# A minibinder against the Rieske iron-sulfur subunit of Leptolyngbyaceae

This site on the ubiquinol-cytochrome c reductase iron-sulfur subunit posed a problem of mixed chemistry. A binder had to meet a strand whose backbone needed hydrogen-bond partners, cover the nonpolar side chains around it, accommodate a nearby aspartate and reach a loop containing proline and cysteine.

Target sequence: MNRRRLLVWLGWGSVGAWLSGIASLLTGCAPKSGEDAEGFARFVNLAVLDESGFILQDFFAKDPVIVVRDPADKNVIHAVNALCTHQQCLVNWQQDKAVFVCPCHGSTFAPDGKYLQGPAKAALQTFPTKIHEDDVWVKAD

Starting binder, 83 residues: DRIKEKFKKLLEYEDITVDKEDRDEKGYAYVRVYSDGKRYAIFRAPLENRKKLKEIAKELEEEGYFVTEYIRLEDGLYAPLKD

Predicted structure:
């Protein structure tokens, strides 16, 4: 298992990405698999998000993306880069305090990624979201 | 290493493993452990054994580690580990 997983990762990151890039360029129209015309891709079912409290995807974009529903405005869903702006540890969501917390040095961020306190001193990158057919869609880099 | 020695009994008779790299396997629960500003270890067990992972997480928090607990739903997709 570990060797198969590692080979797939290395092939995807090194060789696979190169070969996919060449094939896409040669066809003259690079398909953006899973994205709509505006660059949104399906992230997670909305009911699954609400049952869980947060959903994190490691490979949705260049960096991991974490999604929550705004606890103060139920019409708003936030998608942010899950890498803390200090030293790139994955942030965690504390639902009872409505903050993202970096576990490495304790920086905190608002649901919309705004910096609140700690050594990070900068906001998390944010991404546009929409709800389509009961799913959360996110436009990431 | 030191974490493997501390939890040796739990690792012997539950399908619990400890790795220093993230593991992305469906049907498993994960505890990521942070120390000194870095991800230190990942404990992994089948979902039916998640109670043991929660015990490990609690002991590590009491020792001053920061821990995060997940379930992998699919394709690198993580949710909080629920009871």
């Amino acid at each position: 298992m570990n060797r198969r997983r590692l080979l797939v990762w290395l092939g995807w990151g090194s060789v696979g990405a190169w070969l996919s890039g060449i094939a896409s360029l040669l066809t003259g129209c690079a398909p953006k698999s899973g994205e709509d015309a505006e660059g949104f891709a399906r992230f997670v079912n909305l009911a699954v998000l609400d049952e869980s409290g947060f959903i994190l995807q490691d490979f949705f974009a260049k960096d991991p993306v974490i999604v929550v529903r705004d606890p103060a405005d139920k019409n708003v869903i936030h998608a942010v880069n899950a890498l803390c702006t200090h030293q790139q540890c994955l942030v965690n969501w504390q639902q009872d305090k409505a903050v993202f917390v970096c576990p490495c040095h304790g920086s905190t961020f608002a649901p919309d990624g705004k910096y609140l306190q700690g050594p990070a001193k900068a906001a998390l990158q944010t991404f546009p979201t929409k709800i389509h057919e009961d799913d959360v869609w996110v436009k990431a880099d | 290493d030191r974490i493997k020695e501390k939890f040796k009994k739990l690792l012997e008779y539950e399908d619990i493993t400890v790795d220093k790299e993230d593991r992305d396997e469906k049907g498993y629960a994960y505890v990521r452990v942070y120390s000194d500003g870095k991800r230190y270890a990942i404990f992994r067990a089948p979902l039916e054994n998640r109670k043991k992972l929660k015990e490990i997480a609690k002991e590590l928090e009491e020792e001053g580690y920061f821990v995060t607990e997940y379930i992998r739903l699919e394709d690198g997709l993580y949710a909080p580990l629920k009871d």

All structures and effects described here were computed, with predicted complexes assessed at the interface, and none was measured. Each round made one or two swaps in the parent sequence, meaning the best binder up to that point.

## The contact with the target's Pro103 loop

The first round made the swap Phe66→Leu, in the binder's fourth strand, where the ring had rested against target Val101 and Pro103. Of the two sequences, the parent was the better predicted binder. The variant could not be placed on the target with confidence. Leucine is also hydrophobic, so the loss may reflect the size or flat shape of the ring, a good match for proline.

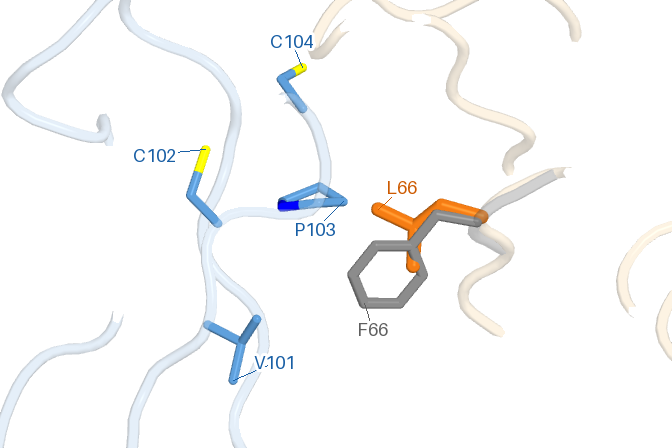
Phe66→Leu overlaid on the parent's pose near target Val101 and Pro103, with the old side chain gray, the new one orange and target residues blue. Only one of the repeated predictions is pictured each time, with dashes for its possible hydrogen bonds; only those that persist from model to model count as bonds in the text.

Tyr34→Ile changed a residue of the binder's second strand that had packed against target Pro103 and Cys104. With this swap, predicted binding weakened sharply, and no reliable pose emerged. A short, branched side chain probably could not cover the loop as the aromatic ring had.

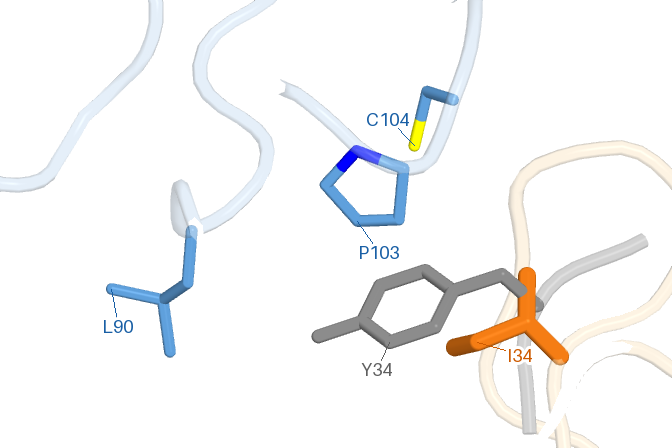
Tyr34→Ile overlaid on the parent's pose, with target Leu90, Pro103 and Cys104.

## Around the target's Ser52 and the rim of the site

Lys82→Glu reversed a charge in the binder's tail. The lysine had leaned on target Ser52 and hydrogen-bonded to its backbone. The variant was expected to bind less tightly than the parent, and its placement was uncertain. A glutamate side chain cannot donate a hydrogen bond to a carbonyl, and it may also have been repelled by target Glu51.

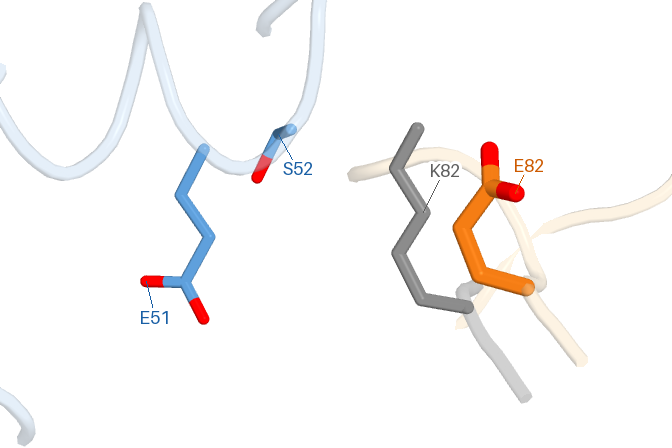
Lys82→Glu beside target Glu51 and Ser52.

The next round paired Lys38→Val, in the binder's third strand, with Leu73→Val, in its fourth. Lys38 had only grazed target Cys104, and Leu73 had brushed target Val48 and Ile55. The parent was predicted to be much the better binder, and the variant had no dependable pose. Such light contacts did not explain so large a loss, nor could it be assigned to either swap.

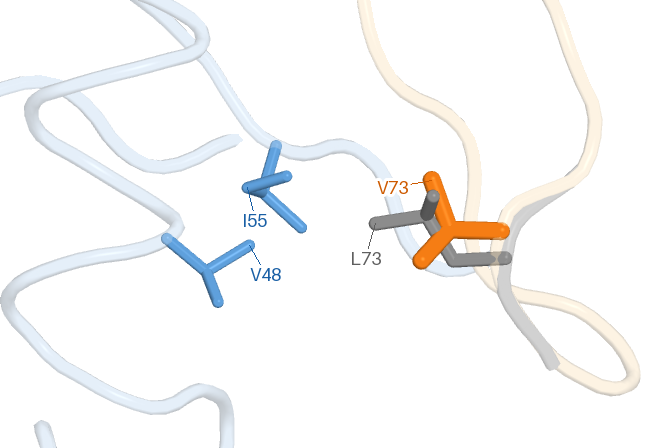
Leu73→Val with target Val48 and Ile55.

Pro80→Ile replaced a proline in the binder's fifth strand that had sat against target Ser52 and Phe54. Modelled binding weakened, leaving no well-defined complex. Proline presents a compact ring and restrains the backbone, and a more flexible, bulkier residue may have given up both advantages.

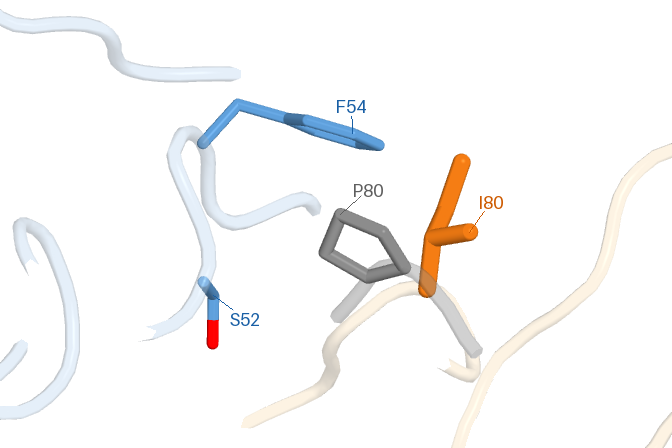
Pro80→Ile next to target Ser52 and Phe54.

Lys38→Phe was then tested alone, at the binder position that had just reached target Cys104. This variant was predicted to bind less tightly than the parent and could not be positioned reliably. The contacts offered little explanation, though this rim position may suit a flexible, charged side chain better than a hydrophobic one.

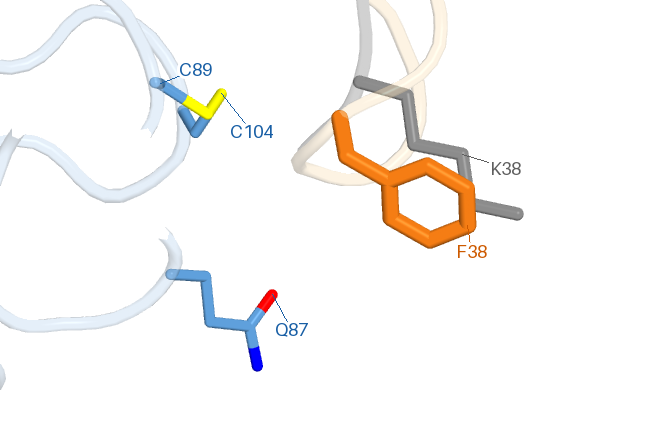
Lys38→Phe with target Gln87, Cys89 and Cys104.

## The target's Asn92 and the strand leading to Asp58

Thr68→Val exchanged a hydroxyl for a methyl in the binder's fourth strand, where threonine had packed against target Asn92. Of the two, the variant was the better predicted binder, and it became the parent sequence. Valine kept the Asn92 contact. Elsewhere, binder Tyr78 gained a hydrogen bond to target Asp58, while binder Tyr70 lost its packing on target Phe54. Valine favors strands and is easier to bury than threonine, which may have helped the sheet settle against the target.

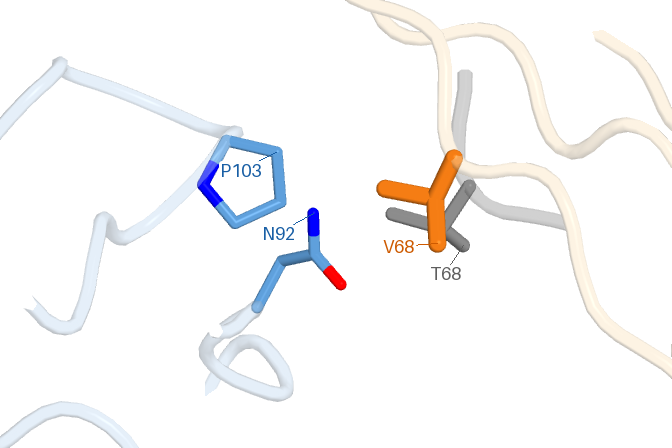
Thr68→Val with target Asn92 and Pro103.

The following round combined the reversal Val68→Thr with Tyr78→Ser. Val68 had touched target Asn92. Tyr78, in the binder's fifth strand, had paired with the backbone of target Leu56, packed on Leu56 and Asp58, and hydrogen-bonded to Asp58. Predicted binding held steady, so the parent was kept.

Thr68 touched target Asn92 and Pro103. Ser78 retained the backbone bond and packing with Leu56 but lost Asp58, which formed a salt bridge with binder Arg72 instead. That bridge may have offset the losses, although the two swaps were not separated.

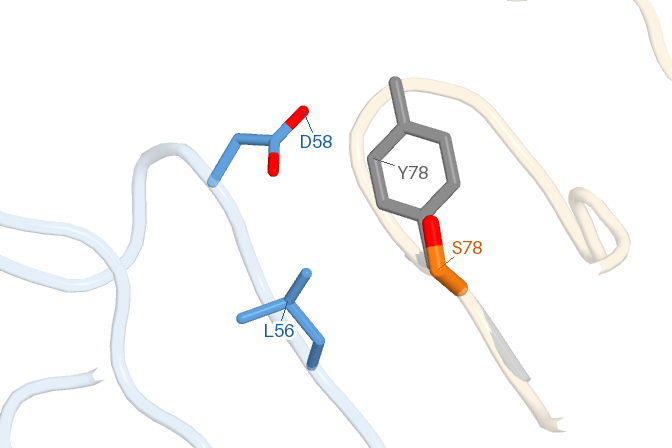
Tyr78→Ser beside target Leu56 and Asp58.

Gly76→Ser added a side chain in the loop before the binder's fifth strand, where glycine had made a backbone hydrogen bond with target Asp58. The variant was expected to bind about as tightly as the parent and was not carried forward. Serine made the same bond, suggesting that a small side chain fitted here without adding anything useful.

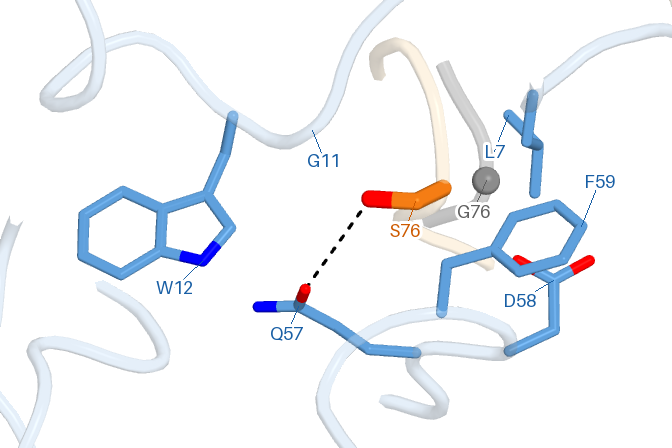
Gly76→Ser with target residues including Gln57, Asp58 and Phe59.

Lys38→Arg and Leu73→Ile came together, at the binder positions lightly touching target Cys104 and target Val48 and Ile55, respectively. Neither sequence was the better predicted binder, and the parent stayed. Arg38 still skimmed Cys104, while Ile73 brushed the same residues as leucine plus target Ser52. Preserving the charge at one position and the hydrophobic bulk at the other probably left the rim much as it was.

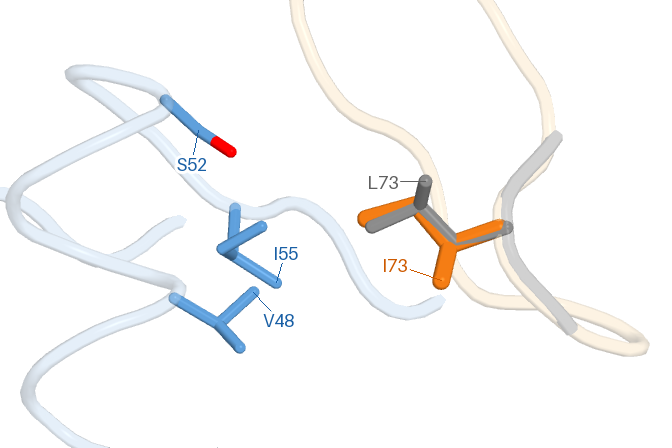
Leu73→Ile with target Val48, Ser52 and Ile55.

Another round joined Asp22→Tyr with Gly76→Pro, both in binder loops. Asp22 had no persistent target contact in the parent, although it had lain near the like charge of target Asp58 in the starting design. Gly76 had bonded to the backbone of Asp58. With these swaps, predicted binding improved greatly, and the variant became the parent sequence.

Pro76 packed against target Gln57 in place of that backbone bond, and binder Tyr78 lost its hydrogen bond to Asp58. Tyr22 made no lasting contact. Proline may have stiffened the loop in a useful shape, and removing the aspartate may have eased repulsion, but neither swap was tested alone.

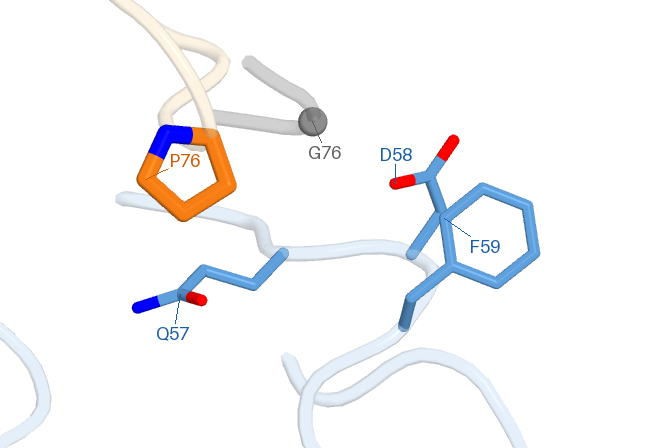
Gly76→Pro with target Gln57, Asp58 and Phe59.

Arg72→Phe and Leu77→Phe put aromatic rings in the binder's fourth and fifth strands. Arg72 had made only glancing contact with target Asp58, whereas Leu77 had packed against target Ile55 and Gln57. The variant was predicted to bind far less tightly than the parent and yielded no trustworthy pose. A ring at 77 could have crowded the strand pairing, or the positive charge near Asp58 could have been missed.

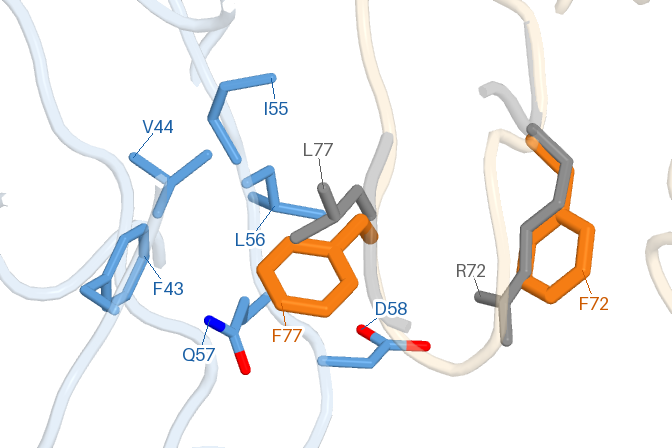
Leu77→Phe and Arg72→Phe with target residues including Ile55, Gln57 and Asp58.

## The Pro103 patch and the supporting fold

Phe66→Lys introduced a charge where the binder's ring now packed on target Pro103 alone. The parent was by far the better predicted binder. Lysine hardly reached the proline. As with leucine earlier, the likely problem was the loss of a broad, flat face, here perhaps compounded by charge.

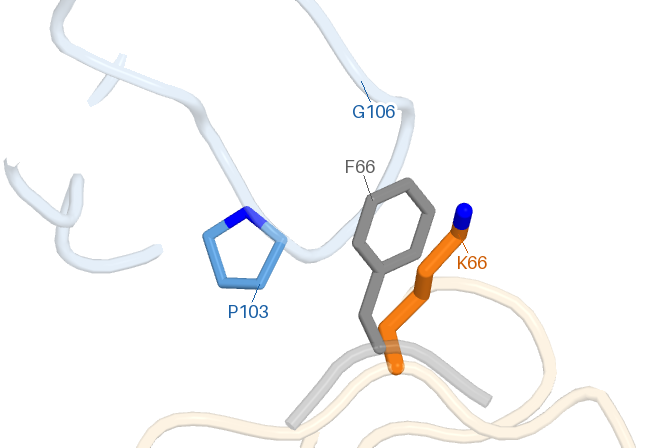
Phe66→Lys with target Pro103 and Gly106.

Phe7→Leu, in the binder's first helix, was combined with Thr17→Glu, in its first strand. Neither original residue had any steady contact with the target. Predicted binding nevertheless fell steeply, and the complex became uncertain. Interface contacts did not account for this, but either swap might have disturbed the fold supporting the binding face.

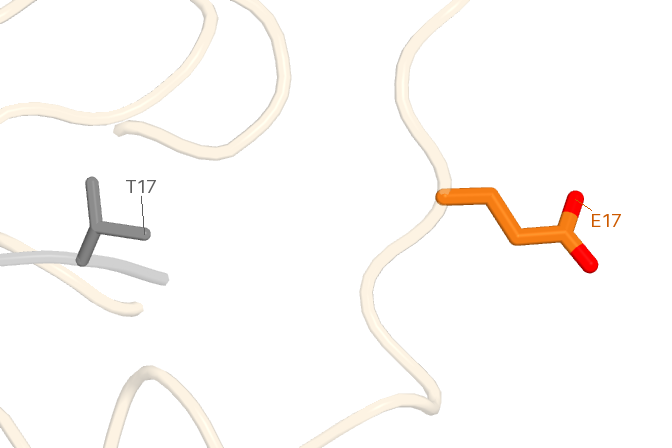
Thr17→Glu overlaid on the parent's pose, with no target residue close enough to be drawn.

## The nonpolar contacts at Pro103 and Phe54

Phe66→Tyr and Pro80→Leu altered the binder's contacts with target Pro103 and with target Ser52 and Phe54, respectively. The variant was expected to bind much less tightly than the parent, with no secure placement. The result echoed the earlier loss on replacing Pro80. The added hydroxyl at 66 may also have been costly, but its effect was not isolated.

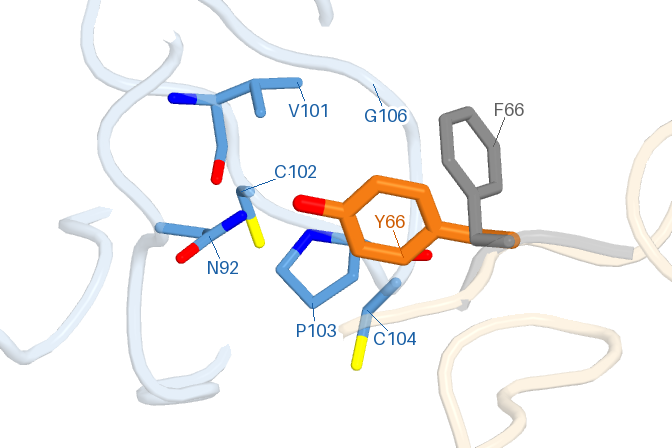
Phe66→Tyr overlaid on the parent's pose, with target residues including Asn92, Val101 and Pro103.

Ala79→Leu enlarged a residue in the binder's fifth strand that had lightly touched target Ser52, Phe54 and Ile55. Of the two, the parent was predicted to bind far better, and the variant found no convincing pose. The sparse contacts probably did not signal spare room, since a leucine here could have pushed the paired strands apart.

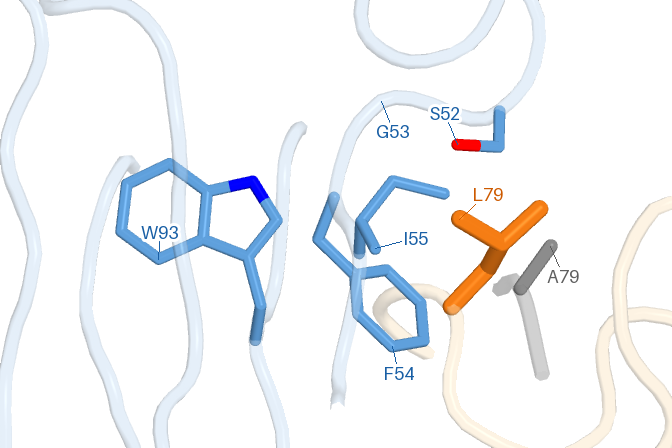
Ala79→Leu with target residues including Ser52, Phe54 and Ile55.

## What the target wants from a binder

The best design carried Asp22→Tyr, Thr68→Val and Gly76→Pro. It was predicted to bind far better than the starting design, and its interface was modelled with confidence.

Final binder: DRIKEKFKKLLEYEDITVDKEYRDEKGYAYVRVYSDGKRYAIFRAPLENRKKLKEIAKELEEEGYFVVEYIRLEDPLYAPLKD

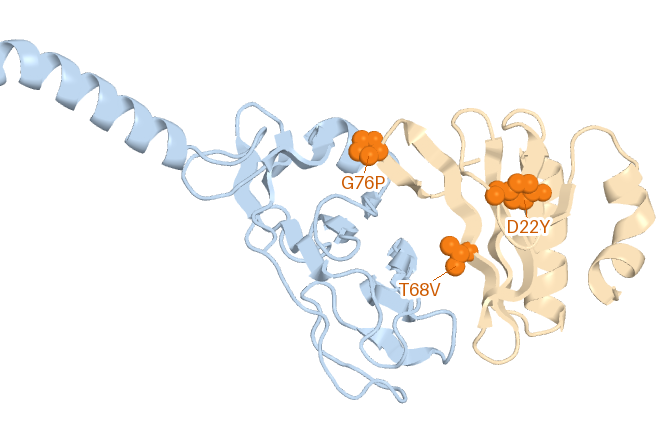
The whole final complex, with the target pale blue, the binder pale orange and the side chains that differ from the start as orange spheres.

The predictions favored a binder strand paired with the target's backbone at Leu56. Binder position 78 supplied that bond as either tyrosine or serine. Around it, the preferred arrangement had Leu77 against target Ile55 and Gln57, a small alanine at 79, Pro80 against target Ser52 and Phe54, and Lys82 bonding to the Ser52 backbone. Pro76 on target Gln57 was favored together with Tyr22, even though that pair cost hydrogen bonds to target Asp58.

At the target's Pro103 loop, the predictions favored aromatic rings, binder Tyr34 and Phe66, with a nonpolar Val68 touching target Asn92 and Pro103. At the rim, they tolerated a conservative pair of swaps that kept a positive charge at binder position 38 and similar hydrophobic bulk at 73.

They argued against replacing those rings with aliphatic or charged side chains, placing an acid at binder position 82 or a phenylalanine at 38, and putting larger residues at 79 or 80. Paired swaps also gave reason for caution at binder Arg72 and Leu77, and at Phe7 and Thr17, away from the interface.